The target is a DUF2226 domain-containing protein from Syntrophoarchaeum, possibly a single domain of it: MEIDAYRMAGGKLLLTIGRLNIELEEEYANELRKQLEMTEWLEGLLELDEERLDDFREDMLVLITTESEIEMAPREKGLATQFMKGEYTKATLKNILELGMRADIDATRRIVSKYLS

The starting design is a 63-residue minibinder: NEPIIVRFEYDGKVILELTFDEEGIAKDFLNSLAERLRAADSKDEMIEAGDSFAQDIIDYVNQ

In silico complex, binder last:
Amino acid sequence: MEIDAYRMAGGKLLLTIGRLNIELEEEYANELRKQLEMTEWLEGLLELDEERLDDFREDMLVLITTESEIEMAPREKGLATQFMKGEYTKATLKNILELGMRADIDATRRIVSKYLS
Amino acid sequence: NEPIIVRFEYDGKVILELTFDEEGIAKDFLNSLAERLRAADSKDEMIEAGDSFAQDIIDYVNQ
């Protein structure tokens, strides 16, 4: 239980990061929850074989192009281009998760859950 | 008697509790932690970020 997020009684969340515990109302937890989720997802995605990652790429491409009003910095565009060419690194996967969460966090969760059981 | 909106605990001890009247301070600390977590590329780095962040709160409280 070194890194966790739990819903407590009374509508509050408990976020745990090692020895740090944070109890807070859900509306203050959004960005922290995103970062905790992303690290867990990234570790799982890095263990997928190339065939699964190719399918993940297609799902994320659809999401990101459907939500095409996302502005990208030059670094973000470069990493996204590498990802579209099938370069699956910690940096490219982290970047595409961040772009997906910016576009639609619920859709990103659904796509990720499809590949990480 | 404002409700506590954020409570930080470290190593089993409450180190800071913030109410709605202190929402700005709470958001500043939470945004700072989020930035540290965004820079972390592993669970071990996130744990280290949490420890460093907790020390910053302790320093703030002891001013």

The site has a strand side and a helical side. The binder's first strand pairs with the target's backbone at N21, E23 and E25, next to target R19. The binder's two helices cover hydrophobic target residues, including I3, I17, L20 and L24, and meet the target helix bearing Y28, E31, L32, Q35 and E43.

All structures and effects on binding here are computed, not measured. Each mutant is made from the best design so far, and its mutations are carried forward only where stated.

## Mutant 1

Does combining F8→Q and I47→A enhance binding to the target?

No, it sharply reduces predicted binding. Binder F8 rests on target I22, and binder I47 on target E2, I3 and G18. The mutant cannot be placed reliably. A polar glutamine and a short alanine probably give up hydrophobic packing, though their shares of the loss are unknown.

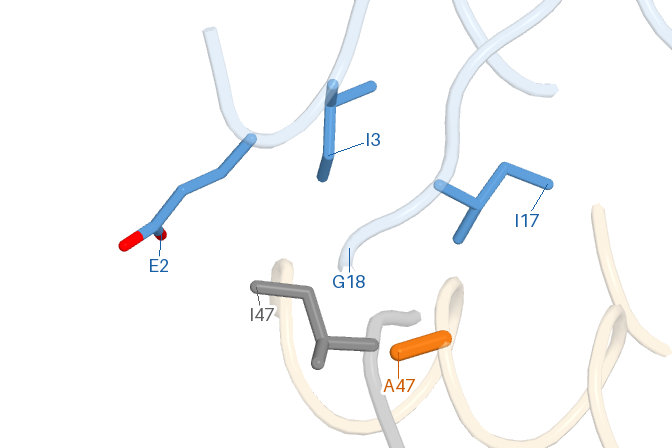
I47→A is overlaid on the earlier pose near target E2, I3 and G18, with the old side chain gray, the new one orange and target residues blue. Each close-up shows one of several predicted models, with close polar atoms joined by dashes; the text counts only contacts that most of the models share.

## Mutant 2

Suppose R38→S and M46→S are introduced. What happens to binding?

It is predicted to weaken greatly. Binder R38 forms a salt bridge with target E31, while binder M46 nestles among target I3, L36 and T39. The mutant sits differently: its S38 has no lasting partner, and its S46 meets target R7 and M8. Serine may be too small and polar to hold the original arrangement.

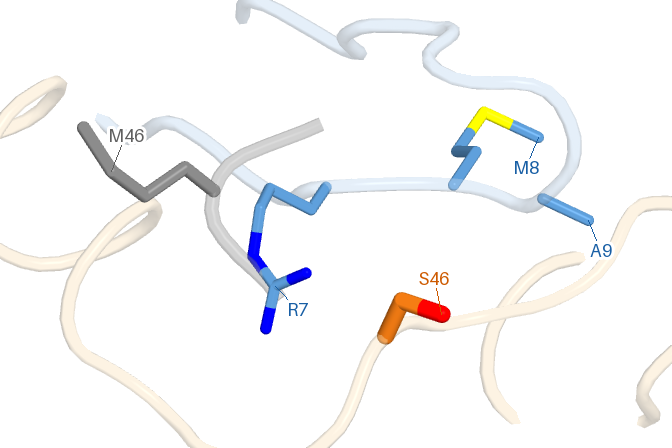
M46→S is shown near target R7, M8 and A9, with the old binder overlaid on the new pose.

## Mutant 3

What do I5→F and Y10→Q do to affinity for the target?

They lower the computed affinity steeply, leaving no dependable bound structure. Binder I5 pairs with the backbone of target E25 and touches target Y28. Binder Y10 hydrogen-bonds to target R19 and lies against target R19 and L20. Both ends of the strand change together, so neither can be blamed alone.

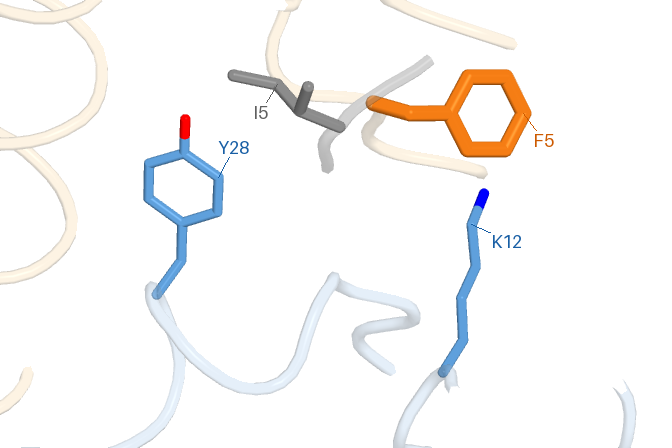
I5→F is overlaid on the earlier pose beside target K12 and Y28.

## Mutant 4

With I5→Y, E9→R and Y10→D, does the binder lose grip on the target?

Yes, its modelled grip loosens greatly, and its position becomes uncertain. Binder E9 lies near the like charge of target E23, so arginine there looks favorable. Any benefit may be outweighed by extra bulk beside target Y28, or by losing the binder's Y10 ring against target R19 and L20.

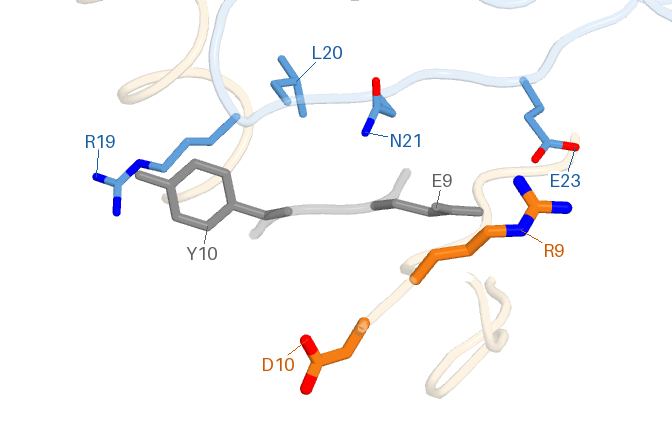
E9→R and Y10→D are overlaid on the earlier pose near target R19, L20, N21 and E23.

## Mutant 5

Should a binder with K43→M and D51→L bind worse than the best design so far?

Yes, it is expected to bind far worse. Binder K43 forms a salt bridge with target E43, and binder D51 with target R19. Neither hydrophobic replacement can pair charges, which may be why no clear binding arrangement emerges.

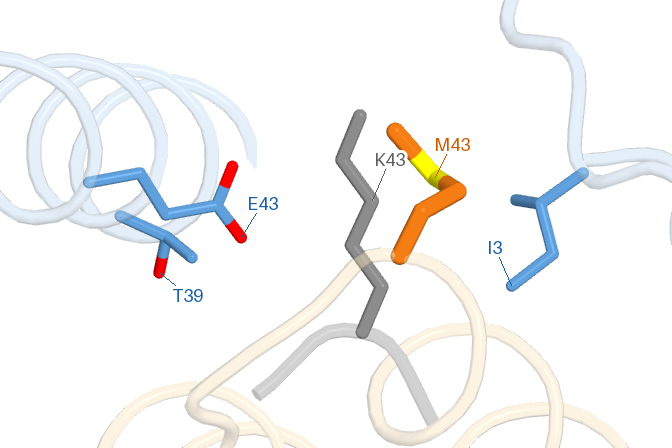
K43→M is shown with target I3, T39 and E43.

## Mutant 6

Do L37→I and D41→R enhance binding?

No, they reduce predicted binding. Binder residue 37 keeps target I17 but trades target Q35 for I3 and L36. Binder D41 forms a salt bridge with target K94, whereas the arginine only grazes target E43. The bridge from binder R38 to target E31 also disappears. The charge reversal, or a beta-branched residue in the helix, may unsettle this side of the interface.

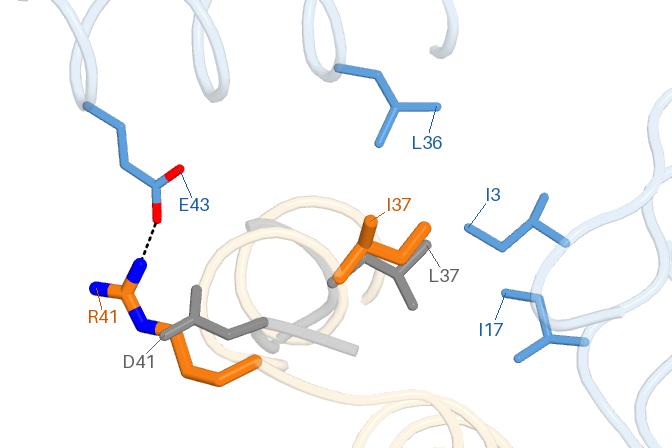
L37→I and D41→R are shown with target I3, I17, L36 and E43, with the old binder overlaid on the new pose.

## Mutant 7

Suppose the binder receives I4→P and A34→L. How does its binding respond?

It is predicted to improve, and this mutant becomes the best design so far. Binder A34 touches only target E31, while leucine reaches target L32 and Q35 as well. Binder P4 retains the backbone hydrogen bond to target K12. Fuller packing against the target helix is a plausible cause, though proline may also help by stiffening its loop.

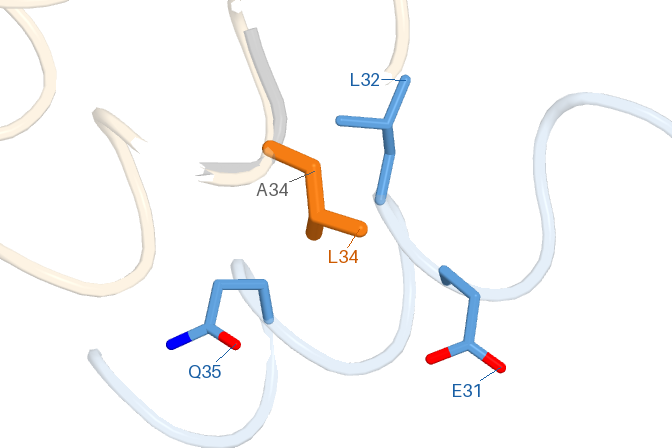
A34→L is shown with target E31, L32 and Q35.

## Mutant 8

What effect do I5→H and E9→S have on affinity?

They raise the computed affinity, and both are carried forward. Binder H5 gives up isoleucine's contact with target Y28 but hydrogen-bonds to target K12, while binder P4 and F20 now meet that tyrosine. Binder S9 preserves backbone pairing with target N21 and removes a negative charge beside target E23. Less repulsion may contribute, but neither mutation is tested alone.

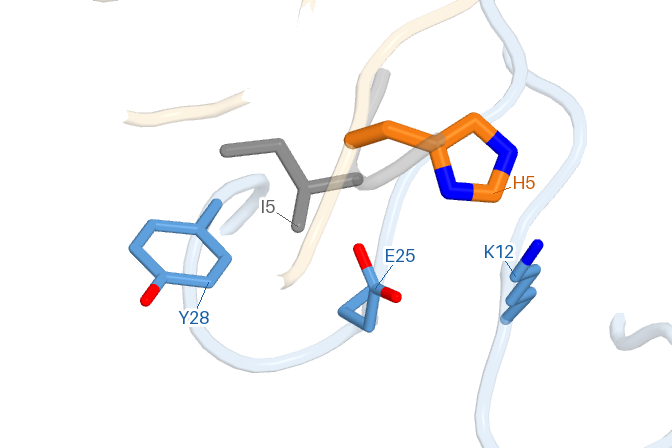
I5→H is shown with target K12, E25 and Y28.

## Mutant 9

If D11→W, M46→N and A54→I are made, does the binder's grip loosen?

Yes, the predicted grip is far looser, with no trustworthy placement. Tryptophan cannot keep binder D11's salt bridge to target R19, and asparagine is probably too polar for binder M46's niche among target I3, L36 and T39. The effect of enlarging binder A54, which just brushes target L20, cannot be separated from these.

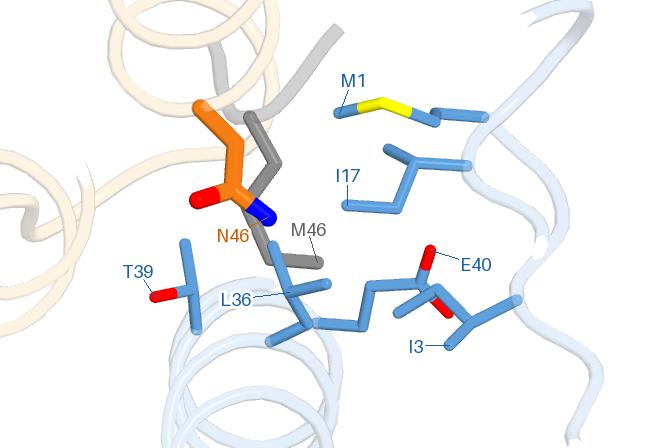
M46→N is shown with target I3, I17, L36 and T39.

## Mutant 10

Should R7→A with Y10→I bind worse than the best design so far?

Yes, it is expected to bind much worse. Binder A7 keeps backbone pairing with target E23 but loses arginine's salt bridge to it. Binder I10 still touches target R19, but lacks tyrosine's hydrogen bond to it and its contact with target L20. Strand pairing apparently needs support from side chains.

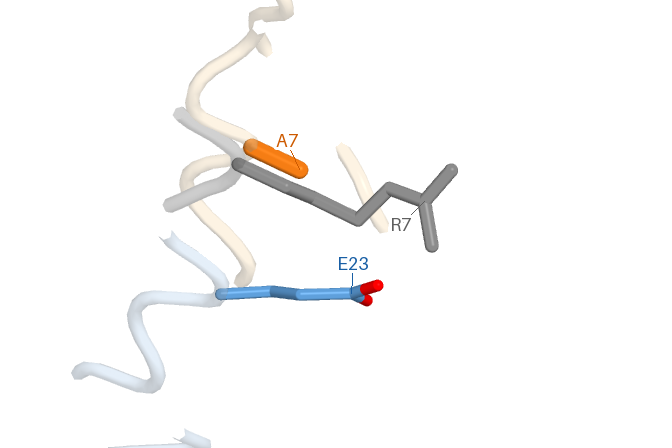
R7→A is shown beside target E23.

## Mutant 11

Does the combination of S9→M, L33→H and K43→R enhance binding?

No, modelled binding falls sharply, and the binder has no well-defined position. Binder L33 lies against target L20 and L32, a greasy setting that probably suits histidine poorly. Larger side chains may also interfere where binder S9 pairs with target N21, or where binder K43 meets target I3, E40 and E43.

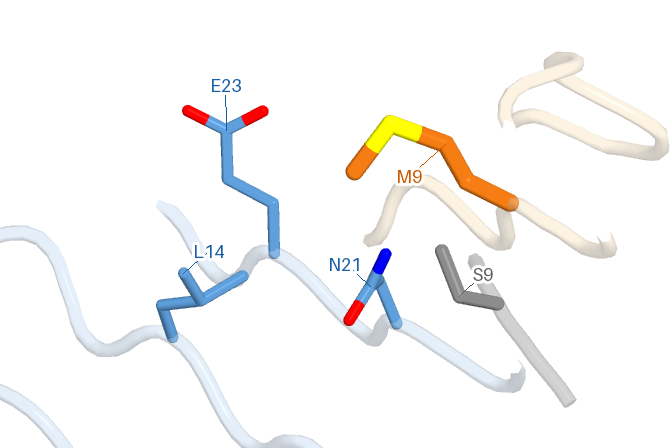
S9→M is shown with target L14, N21 and E23.

## Mutant 12

Suppose F8→I, I47→T and D51→Y are introduced. What becomes of binding?

It is predicted to weaken drastically, with no reliable complex. Binder F8 covers target I22, binder I47 meets target I3 and G18, and binder D51 now only skims target R19. As in mutant 1, smaller side chains at binder positions 8 and 47 may cost packing, although the added tyrosine could also matter.

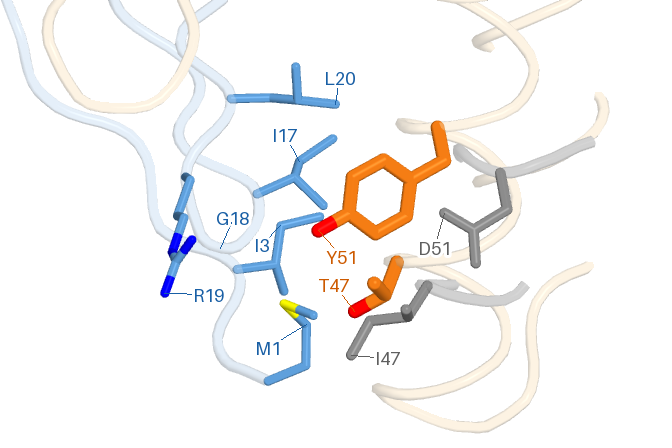
I47→T and D51→Y are shown with target I3, G18, R19 and L20.

## Mutant 13

What do R38→Y and D51→Y do to affinity?

They lower the expected affinity greatly, and the mutant cannot be positioned with confidence. Binder R38 lies along target Q35, forms a salt bridge with target E31 and makes a backbone hydrogen bond to target K94. A rigid, uncharged ring may fit poorly there, or in place of binder D51 near target R19.

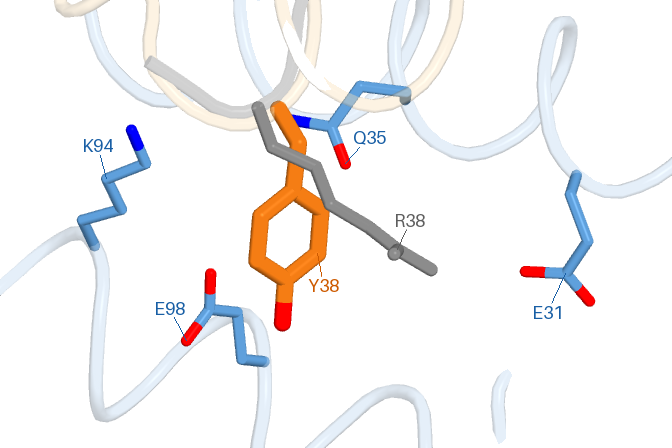
R38→Y is overlaid on the earlier pose near target E31, Q35 and K94.

## Mutant 14

With T19→P and A54→V, does the binder lose grip?

No, its modelled grip stays about the same, and the mutations are not kept. Binder residue 19 makes no consistent target contact in either form. Binder V54 settles against target L20, but binder Y10 and L33 lose touch with that leucine, so gain and loss may cancel.

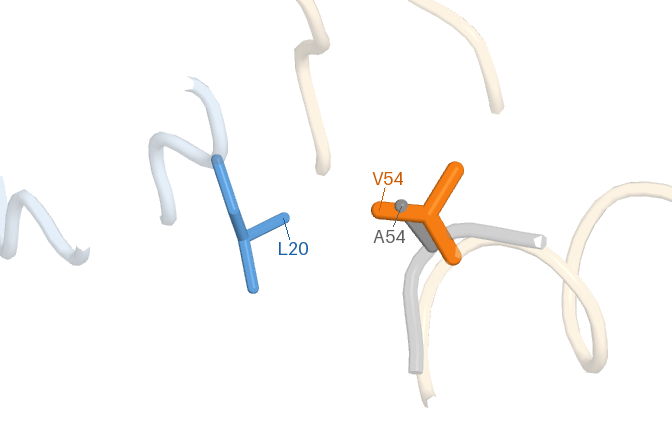
A54→V is shown beside target L20.

## Mutant 15

Should a binder carrying P4→N and V6→Y bind worse than the best design so far?

Yes, it is predicted to bind worse. Binder P4 rests on target E25 and Y28, which asparagine hardly reaches. Binder Y6 keeps valine's contact with target L24 and adds target Y28, but binder F20 loses that ring, and the bridge from binder R38 to target E31 breaks. The added packing apparently does not repay the losses.

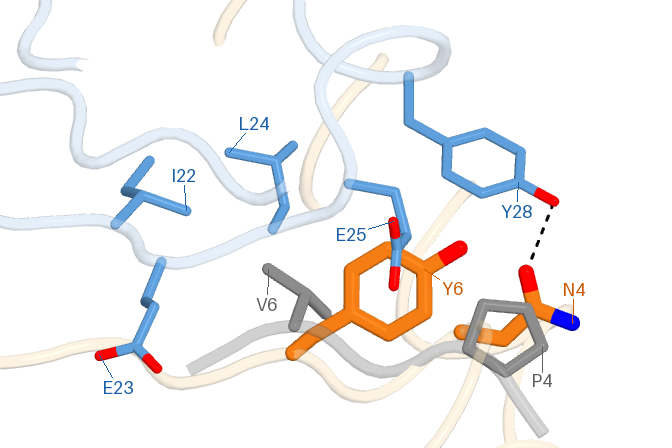
V6→Y and P4→N are shown with target L24, E25 and Y28.

## Mutant 16

Do D11→Y and D51→N strengthen binding?

No, computed binding drops steeply, leaving the placement uncertain. Binder D11 holds target R19 through backbone pairing, packing and a salt bridge, with binder D51 lightly touching the same arginine. Removing both negative charges probably deprives it of a favorable environment.

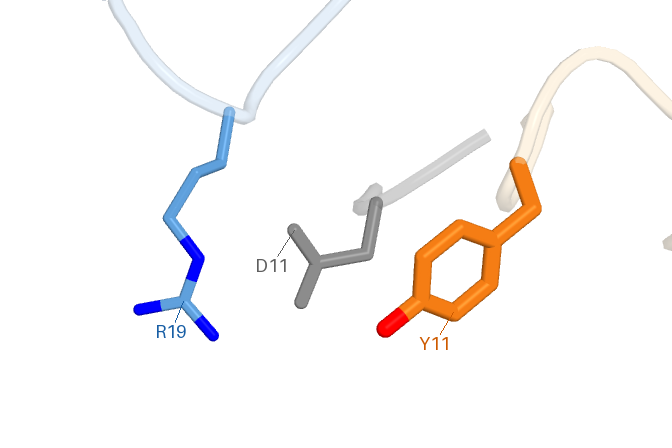
D11→Y is overlaid on the earlier pose beside target R19.

## Mutant 17

Suppose F20→L and A54→E are made. What happens to binding?

It is expected to weaken greatly, and no convincing bound structure emerges. Binder F20 leans on target Y28, while binder A54 lies at the edge of target L20. Placing a charge beside that hydrophobic leucine is a likely cost, though the loss of the phenyl ring is not isolated.

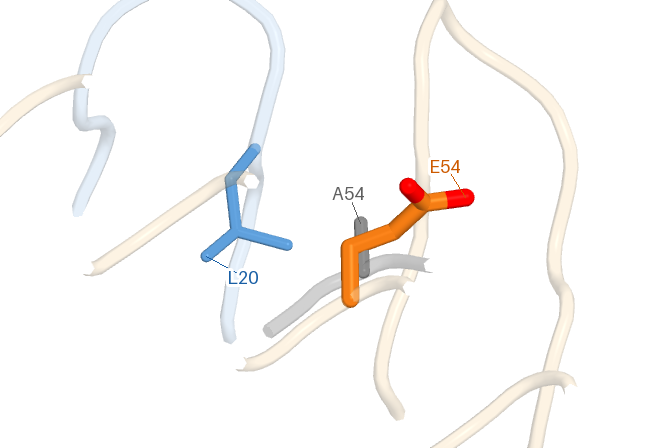
A54→E is shown beside target L20.

## Mutant 18

What do H5→I, F20→P and A54→V do to affinity?

They raise the predicted affinity, making this the best design so far. The restored binder I5 gives up histidine's hydrogen bond to target K12, but pairs with the backbone of target E25 and covers target Y28. Binder P20 leaves that tyrosine, while binder E23 regains a hydrogen bond to it. Binder V54 presses on target L20. Since valine brings no net gain in mutant 14, the rearrangement around target Y28 may matter, or the combination as a whole.

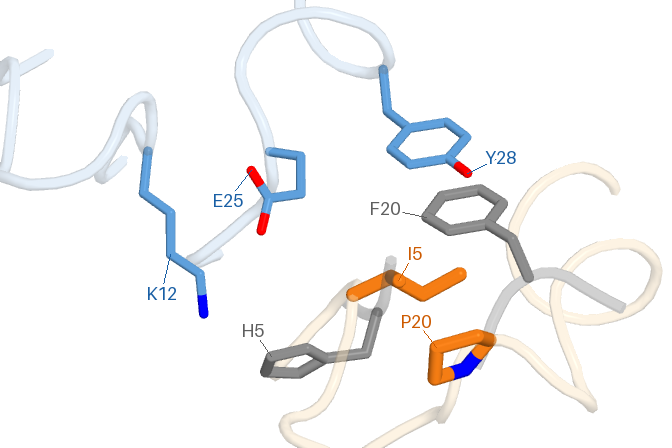
H5→I and F20→P are shown with target K12, E25 and Y28.

## Mutant 19

If S42→K and K43→A are made, does the binder lose grip?

Yes, its modelled grip loosens greatly. Binder S42 touches target E43, and binder K43 lies across target I3, E40 and E43. In the mutant, K42 merely brushes target K90, and A43 scarcely reaches target I3 and E43. A lysine moved one position along apparently cannot do the same job.

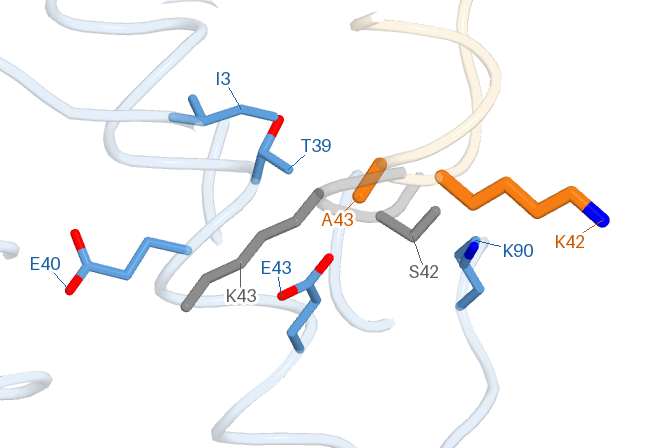
K43→A and S42→K are shown with target I3, E40, E43 and K90.

## What the target asks of a binder

The best design overall is mutant 18, which is predicted to bind far better than the start, with a confidently modelled interface. It carries I4→P, E9→S, F20→P, A34→L and A54→V: NEPPIVRFSYDGKVILELTPDEEGIAKDFLNSLLERLRAADSKDEMIEAGDSFVQDIIDYVNQ

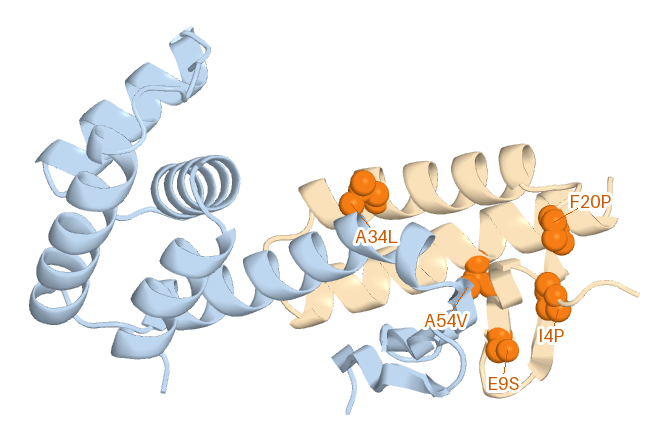
The final complex is shown with the target pale blue, the binder pale orange and the side chains that differ from the start as orange spheres.

Because the mutations come in groups, preferences at single positions are inferences. Along the strand, the predictions favor backbone pairing through binder positions 5, 7, 9 and 11, backed by matching side chains. These are arginine at 7 for target E23, a small neutral residue at 9, and tyrosine at 10 and aspartate at 11 around target R19. Hydrophobic binder I5, V6 and F8 cover target Y28, L24 and I22, respectively.

In the binder's helices, the predictions favor leucines at 33, 34 and 37 against the target helix, methionine at 46 among target I3, L36 and T39, and isoleucine at 47. Valine at 54 is accommodated beside target L20. Around this core, they favor keeping binder R38 along target Q35, binder D41 opposite target K94 and binder K43 near target E40 and E43. Proline is accepted at binder loop positions 4 and 20.

The predictions argue against shrinking the hydrophobic anchors or making them polar, replacing binder Y10, removing the acidic partner of target R19, and shifting or reversing the charges at binder positions 41 and 43.